The target is a DUF5679 domain-containing protein.

Target sequence: MNEPTPSGPAPTQPSPVMGYCVKCREKRTMKDAKEVTMPGKGGERRAMKGVCEKCGTGMYRILGKK

Starting antibody Fv, numbered sequentially along each chain: VH: EVQLQQSGTVLARPGASVKMSCKASGYLFALYAMHWVKQRPGQGLEWIGTIHPFNDYISYNQKFKGKAKLTAVTSASTAYMEVSSLTNEDSAVYYCTRMLIAEEPDKQYWGQGTSVTVSS VL: DVLMTQTPLSLPVSLGDQASISCRSSQSVLNSNGNTLLEWYLQKPGQSPKLLIYKASNRYSGVPDRFSGSGSGTDFTLKISRVEAEDLGVYYCFQSRRGYTFGGGTKLEIK

Predicted starting complex, target first:
């Protein structure tokens, strides 16, 4: 009936999530970063979505290696 | 293969509006800003504005505020620009483009352009 | 806004010549990550612009090595070491640090 709870990764350390701010035109720390899913090639993609720490403009970062 | 396909030539009268389209294929439309660029016959390139569908960002060249309106429909992978209150100065080719991001250089792409001719 | 001034406006050459095009920005186009937000484009008649150089000196994919960009701060140069017929057209510099600004263009044409 119930599957076992999958092993999660180690608890997240407070690390800054960096992304490109289209308004500032440079990398910025993302405030209020939350993991979301979005449409992607071959299905849904994982991403971090939040806001620029300096100007508040929405920003995102695709999760994955490289 | 990535493609930005723009809508066809428009012949318009002064005072009218035109809404042109830029349909993206071959990449995740919502993840990238789309820019619009104007070029009058025999003249240079002029940036109009930018829209980023996923993060709801829209920015205009001050010269085009109130003249151009940018929208996007993510489910259709299509960006739109409406140019209103047309005058002869609006006769131009209009390009959509996905430009490079310097921090994460990738490929850039340009649409083939939409020609708008305004005549009385 | 950042103004972009290109010189010359017209550059007549013979095939095989070296060509040099200057672009000057009214403000620095360096961002805080150390990237110079300066690009060079070529536009041939009836075509969309094509990127040649990004970050002042990096050749875009597929661009021949006879094209080179240099400069920093506010003064930038595009050089073509040996002009070929396919290089003719209008060249634009472009900054994206503060707003988005194209230079006025330089027409490379046969003498």
């Amino acid at each position: 009936m119930n599957e076992p709870t999958p092993s999660g990764p180690a608890p997240t350390q407070p690390s800054p999530v960096m992304g490109y701010c289209v308004k500032c035109r440079e990398k910025r720390t993302m405030k209020d970063a939350k993991e979301v899913t979005m449409p992607g090639k071959g299905g849904e993609r994982r991403a971090m979505k939040g806001v620029c720490e300096k100007c508040g403009t929405g920003m995102y970062r695709i999760l994955g290696k490289k | 293969e990535v493609q930005l396909q723009q809508s066809g030539t428009v012949l318009a009268r002064p005072g009218a509006s035109v809404k042109m389209s830029c349909k993206a294929s071959g990449y995740l439309f919502a993840l990238y800003a789309m820019h619009w660029v104007k070029q009058r016959p025999g003249q240079g390139l002029e940036w109009i504005g930018t829209i980023h569908p996923f993060n709801d960002y829209i920015s205009y060249n001050q010269k085009f505020k109130g003249k151009a309106k940018l929208t996007a429909v993510t489910s259709a992978s299509t960006a739109y620009m409406e140019v209103s209150s047309l005058t002869n100065e609006d006769s131009a080719v209009y390009y959509c483009t996905r430009m490079l991001i310097a921090e994460e250089p990738d490929k850039q792409y340009w649409g083939q352009g939409t020609s708008v001719t305004v005549s009385s | 806004d950042v103004l972009m001034t290109q010189t010359p406006l017209s550059l007549p050459v013979s095939l095989g010549d070296q060509a040099s095009i200057s672009c000057r920005s009214s403000q620095s186009v360096l961002n805080s990550n150390g990237n110079t937000l300066l690009e060079w484009y070529l536009q041939k008649p009836g075509q969309s612009p094509k990127l040649l150089i990004y970050k002042a000196s990096n050749r875009y994919s597929g661009v021949p090595d006879r094209f080179s960009g240099s400069g920093s701060g506010t003064d930038f140069t595009l050089k073509i070491s040996r002009v070929e017929a396919e290089d003719l057209g209008v060249y634009y510099c472009f900054q994206s640090r503060r707003g988005y600004t194209f230079g006025g263009g330089t027409k490379l044409e046969i003498k």

All structures and binding outcomes here are computed predictions, with no affinity measurements behind them.

## Round 1

Q: Briefly, what do heavy L28→F + heavy A33→E + heavy I101→T do to predicted binding?

A: Essentially nothing, so the starting sequence remains the working design. In CDR-H1, the larger heavy F28 keeps leucine's contacts with target G40 and R45 and adds M38, P39 and I62. Heavy E33 reaches target V22, and heavy T101 in CDR-H3 lies against target Y20 as isoleucine does. The wider contact brings no net gain.

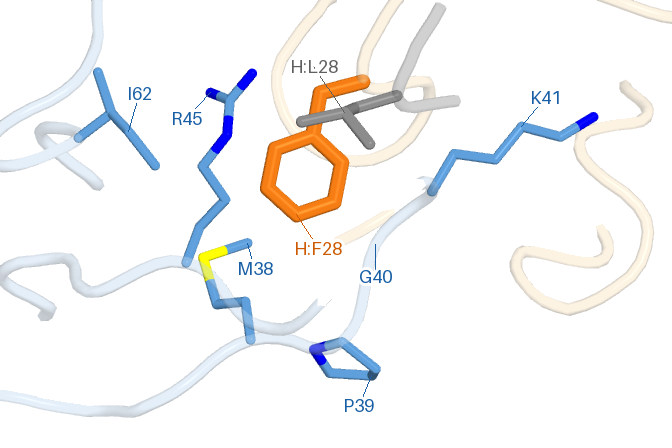
Heavy L28→F near target M38, G40 and R45, with the old side chain gray, the new one orange and target residues blue. Throughout, dashed lines are the polar contacts of just the one model drawn; some don't hold up in repeat predictions, and the text doesn't count them.

## Round 2

Q: What is the predicted consequence of heavy F54→D + heavy E103→W + light N33→D for target engagement?

A: Probably no change, and none is kept. Heavy D54 in CDR-H2 hydrogen-bonds to target Y60 but gives up phenylalanine's packing against M38 and K49. Heavy W103 adds target G19 to its contacts with Y20 and K27. Light D33 loses a hydrogen bond to the target's K27 backbone and brings negative charge near E26. Gains and losses may cancel.

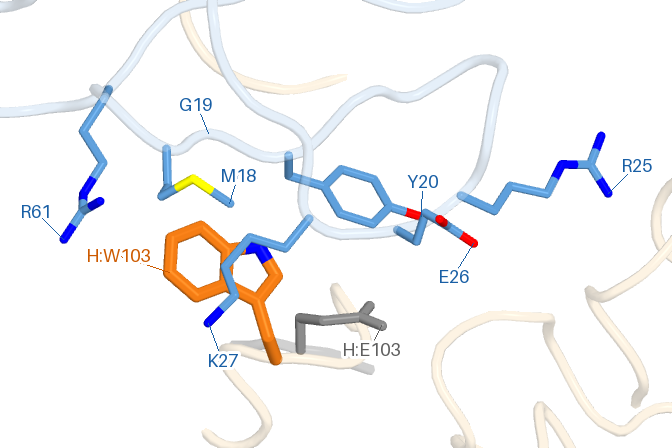
Heavy E103→W beside target G19, Y20 and K27.

## Round 3

Q: Where does heavy L28→I + heavy Y57→P + light L37→K stand against the working design in predicted binding?

A: Behind it, so the edits are dropped. The variant has no reliable modelled placement, leaving only the old contacts as clues. Heavy Y57 covers target V22, K23 and T57, and proline could both remove that cover and distort CDR-H2. Light L37 only grazes target R25, where lysine might be repelled.

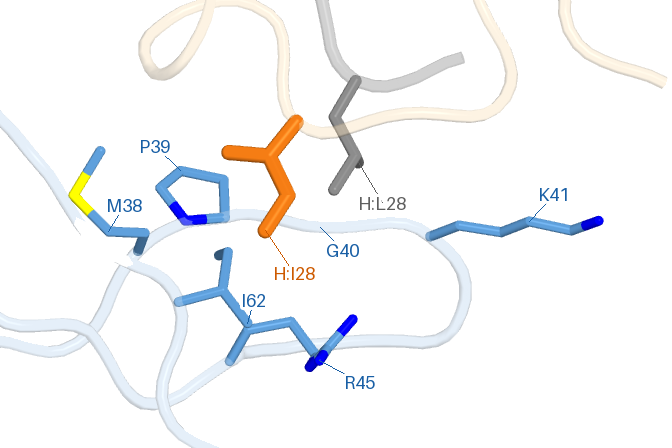
Heavy L28→I near target G40 and R45.

## Round 4

Q: Is heavy L28→I + heavy A33→E expected to give the target a stronger partner?

A: No, an equivalent one, and the working design stands. Heavy I28 keeps target G40 but loses R45, heavy E33 again meets target V22, and light G99 loses its backbone hydrogen bond to target R25. Isoleucine looks tolerable, which points toward the other two edits in round 3.

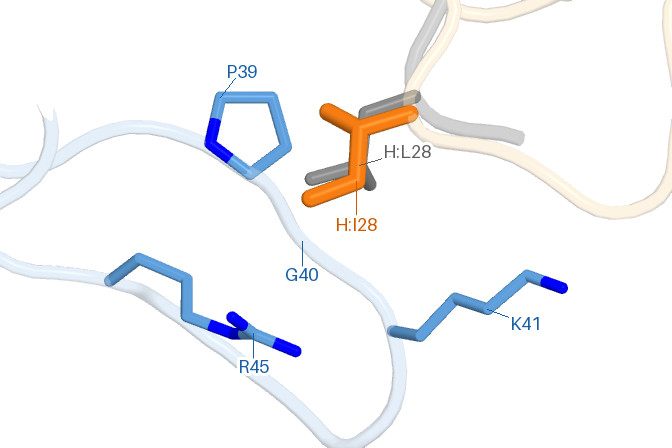
Heavy L28→I with target P39, G40 and R45.

## Round 5

Q: Is it true that heavy L28→S + light Y100→F would leave predicted binding unaffected?

A: No, it drops, and neither is kept. How this variant sits is uncertain. Serine removes most of the nonpolar side chain that meets target G40 and R45. Phenylalanine removes the hydroxyl from a CDR-L3 ring resting against target R25. Either could be responsible.

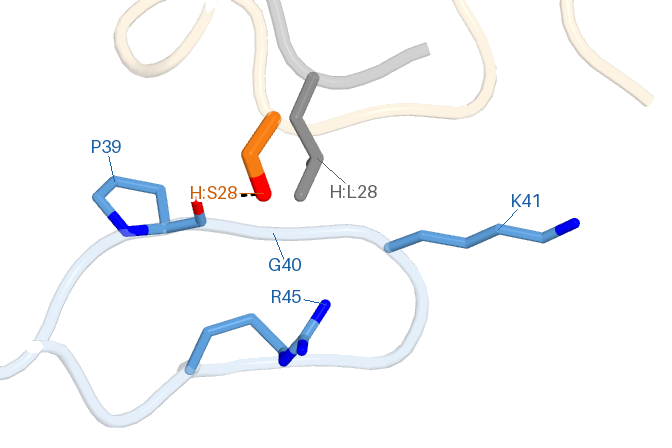
Heavy L28→S near target G40 and R45.

## Round 6

Q: In short, how do heavy I101→T + light Y100→F affect predicted binding?

A: They impair it and are discarded. No dependable complex emerges to show what happens at target Y20 and R25, which the original residues touch. Threonine was tolerated in round 1, so suspicion falls on light F100 in this sequence background, though it is not tested alone.

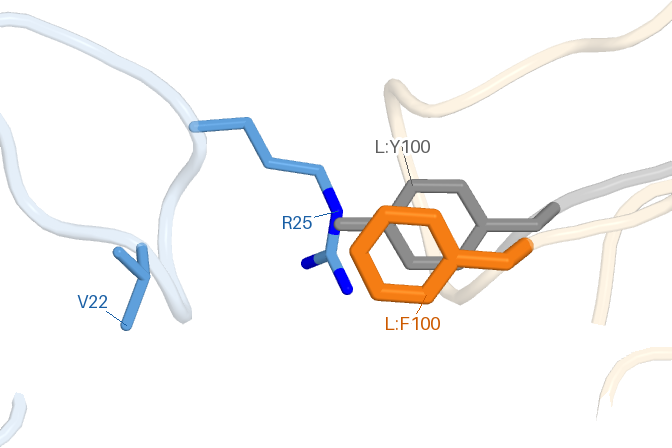
Light Y100→F near target V22 and R25.

## Round 7

Q: What should heavy L28→I + heavy L31→V do to target engagement?

A: Probably nothing, so the working design stays. Heavy I28 again keeps only target G40. The shorter heavy V31 loses target I62 but preserves packing against strand residues M38 and Y60, along with its backbone hydrogen bond to Y60. That bond needs no particular side chain, which may explain the tolerance.

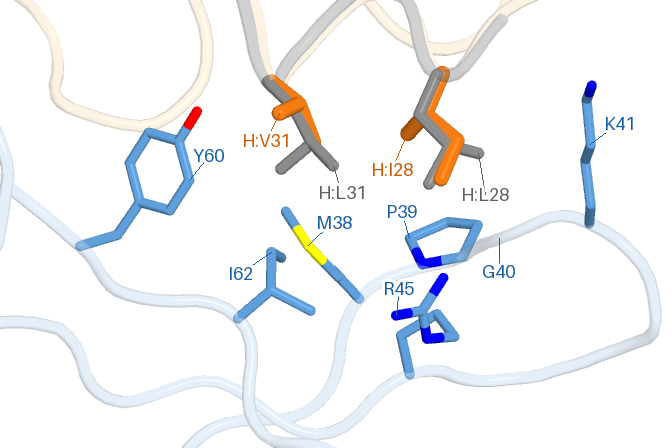
Heavy L28→I + heavy L31→V by target M38, G40 and Y60.

## Round 8

Q: How does heavy L31→E + light R97→M + light Y100→H compare with the working design?

A: It falls behind in predicted binding and is set aside. Its placement is unresolved, but each edit has a plausible cost. Glutamate brings charge to the largely nonpolar patch of target M38, Y60 and I62. Methionine cannot reproduce light R97's salt bridge with target E26, and histidine offers target R25 a smaller ring.

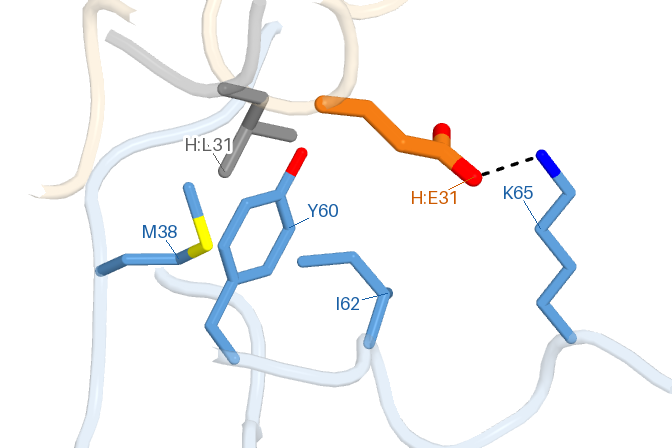
Heavy L31→E near target M38, Y60 and I62.

## Round 9

Q: Would heavy L28→I + heavy I101→T + light S32→G make a stronger predicted partner?

A: Yes, and this becomes the working design. Heavy I28 retains target G40 and R45, and heavy T101 retains Y20. In CDR-L1, light G32 gives up serine's side-chain hydrogen bond to target E26 but keeps the backbone one. Target R25 gains hydrogen bonds from light Y100 and the light S96 backbone. Glycine may help the light-chain loops settle, though its contribution is not isolated.

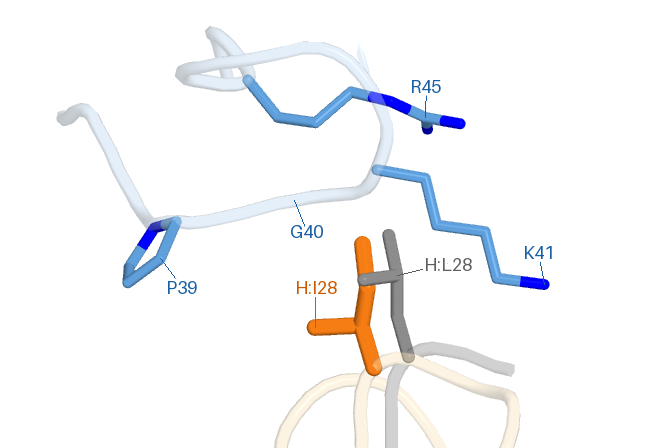
Heavy L28→I beside target G40 and R45.

## Round 10

Q: Would heavy G26→A + light L37→V + light G99→E leave binding unchanged?

A: No, it is expected to drop, and the edits are not kept. The new contacts cannot be modelled with confidence. Heavy G26 and light L37 only brush the target, whereas light G99 hydrogen-bonds to target R25 through its backbone. Glutamate might seem a natural match for arginine, but it could crowd or reshape CDR-L3.

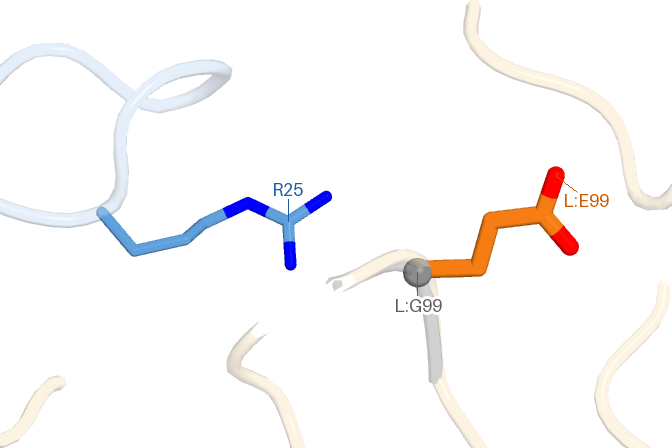
Light G99→E beside target R25, with the variant laid onto the earlier design's pose.

## Round 11

Q: Briefly, what is the predicted effect of heavy A33→E + heavy P53→A?

A: Binding improves, and both enter the working design. Heavy E33 reaches target V22, while heavy position 53 makes no lasting contact as either residue. Heavy A102 gains a backbone hydrogen bond to target Y20, and light G99 loses its bond to R25. Variants with heavy E33 were level before, so removing proline may help indirectly, or the new background may matter.

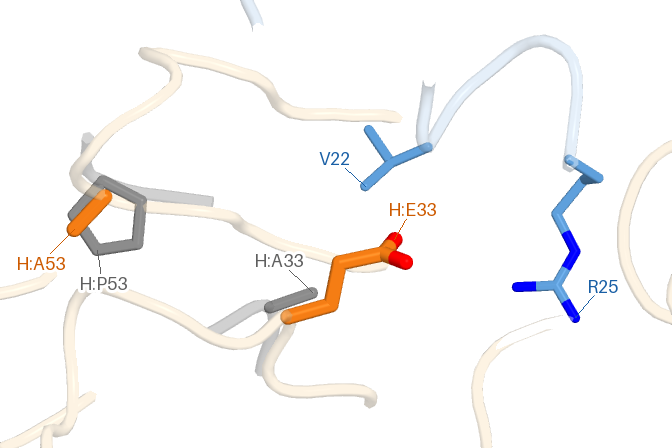
Heavy A33→E + heavy P53→A near target V22 and R25.

## Round 12

Q: What do heavy L31→V + heavy E33→Y predict for target engagement?

A: Probably much weaker engagement, so both are dropped. Heavy V31 keeps leucine's contacts, and heavy Y33 still touches target V22. However, heavy Y57 loses target K23, and heavy A102 loses its hydrogen bond to Y20. The bulky tyrosine may displace neighbouring loops, though these changes hardly explain so large a fall.

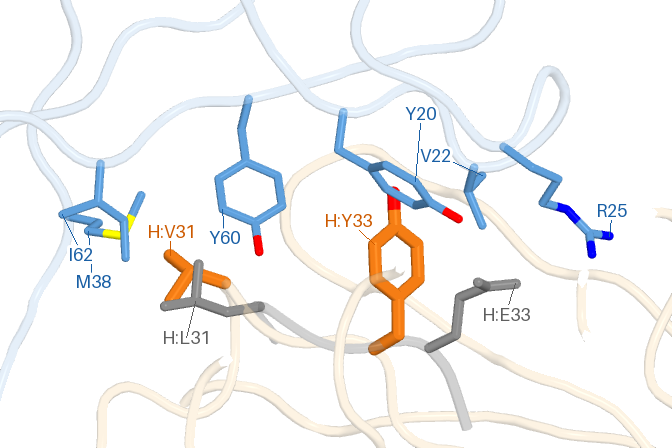
Heavy L31→V + heavy E33→Y near target V22, M38 and Y60.

## Round 13

Q: Where does heavy H52→M + light Y100→F stand relative to the working design?

A: Far ahead in predicted binding, and it becomes the working design. Histidine at heavy 52 touches target Y60, whereas the flexible, nonpolar methionine settles against V22. Heavy F54 gains target M59 but loses a backbone hydrogen bond to K49. Light F100 still rests against target R25, without tyrosine's hydrogen bond. Better hydrophobic packing may explain the gain. Light F100 featured in two earlier setbacks, so its effect may depend on context, or methionine may outweigh it.

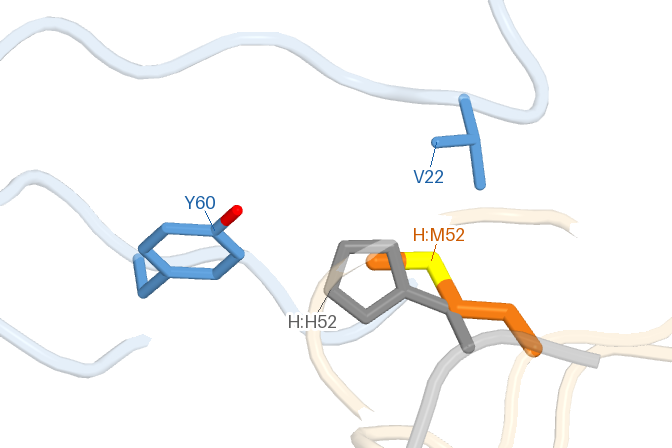
Heavy H52→M with target V22 and Y60.

## Round 14

Q: Should heavy L31→V + light R97→G give the target a stronger partner?

A: No, a much weaker one is predicted, and neither is kept. Heavy V31 preserves the contacts with target M38 and Y60. Light G97 loses both the salt bridge with target E26 and the hydrogen bond to the C24 backbone. Losing arginine is the likelier cause, although valine also accompanied the fall in round 12.

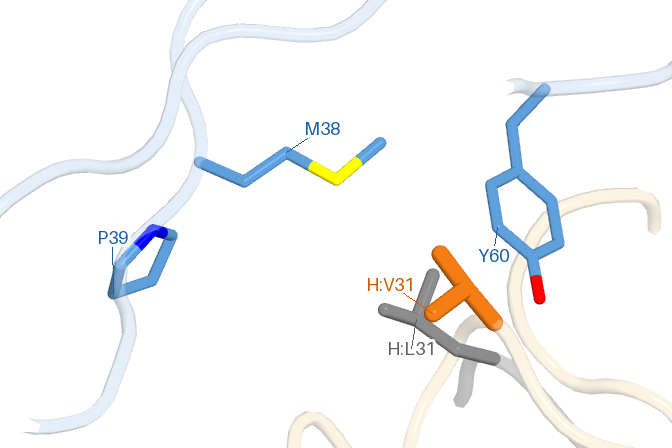
Heavy L31→V beside target M38 and Y60.

## Round 15

Q: Is it true that heavy L31→M + light N31→E would make no difference?

A: No, predicted binding drops, and the working design stands. Heavy M31 keeps leucine's contacts and adds target I62. Light E31 loses asparagine's hydrogen bond to the target's R25 backbone and its packing against E26, where a second acid may be repelled. CDR-H3 also loses contacts with target Y20 and K27.

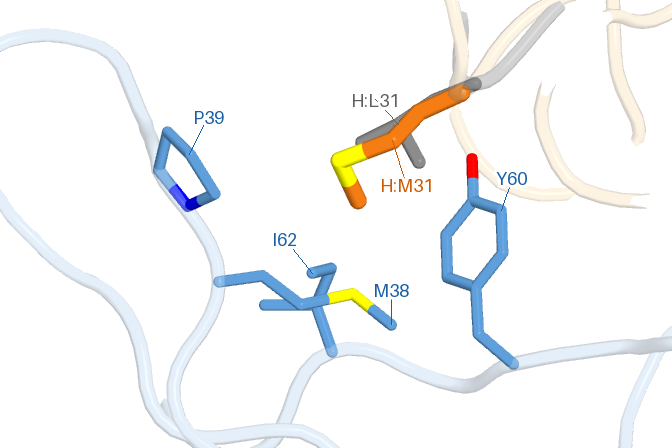
Heavy L31→M near target M38, Y60 and I62.

## What the target wants

The best design comes from round 13 and is predicted to bind far better than the start. It carries heavy L28→I + A33→E + H52→M + P53→A + I101→T and light S32→G + Y100→F.

Final sequence: VH: EVQLQQSGTVLARPGASVKMSCKASGYIFALYEMHWVKQRPGQGLEWIGTIMAFNDYISYNQKFKGKAKLTAVTSASTAYMEVSSLTNEDSAVYYCTRMLTAEEPDKQYWGQGTSVTVSS VL: DVLMTQTPLSLPVSLGDQASISCRSSQSVLNGNGNTLLEWYLQKPGQSPKLLIYKASNRYSGVPDRFSGSGSGTDFTLKISRVEAEDLGVYYCFQSRRGFTFGGGTKLEIK

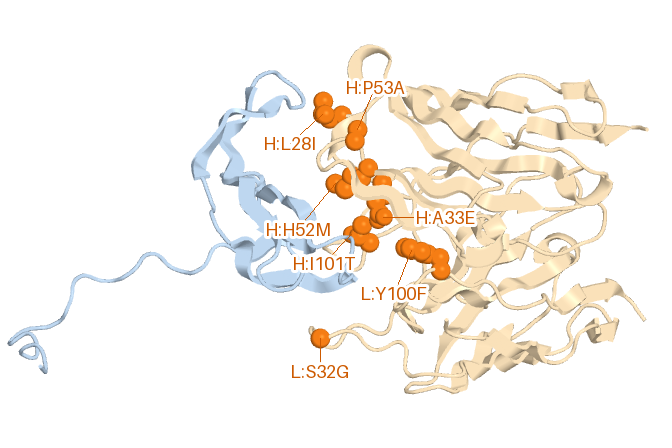
The final complex, with the target pale blue, the binder pale orange and side chains that differ from the start as orange spheres.

On the heavy chain, the predictions favor nonpolar side chains: L31 and F54 against target M38 and Y60, M52 and Y57 around target V22, and I28 at target G40. Heavy E33 also meets V22. Heavy T101, A102 and E103 cover target Y20, with E103 forming a salt bridge to K27.

On the light chain, they favor a polar grip on the target's C24–K27 stretch: positive R97 paired with E26, neutral N31 and N33 hydrogen-bonding to the target backbone, and a small G32. Light F100 supplies a ring against target R25.

The predictions disfavor variants that remove light R97, put tyrosine at heavy 33 or proline at heavy 57, or place glutamate at heavy 31, light 31 or light 99. Every edit was tested in combination, so these preferences remain inferences.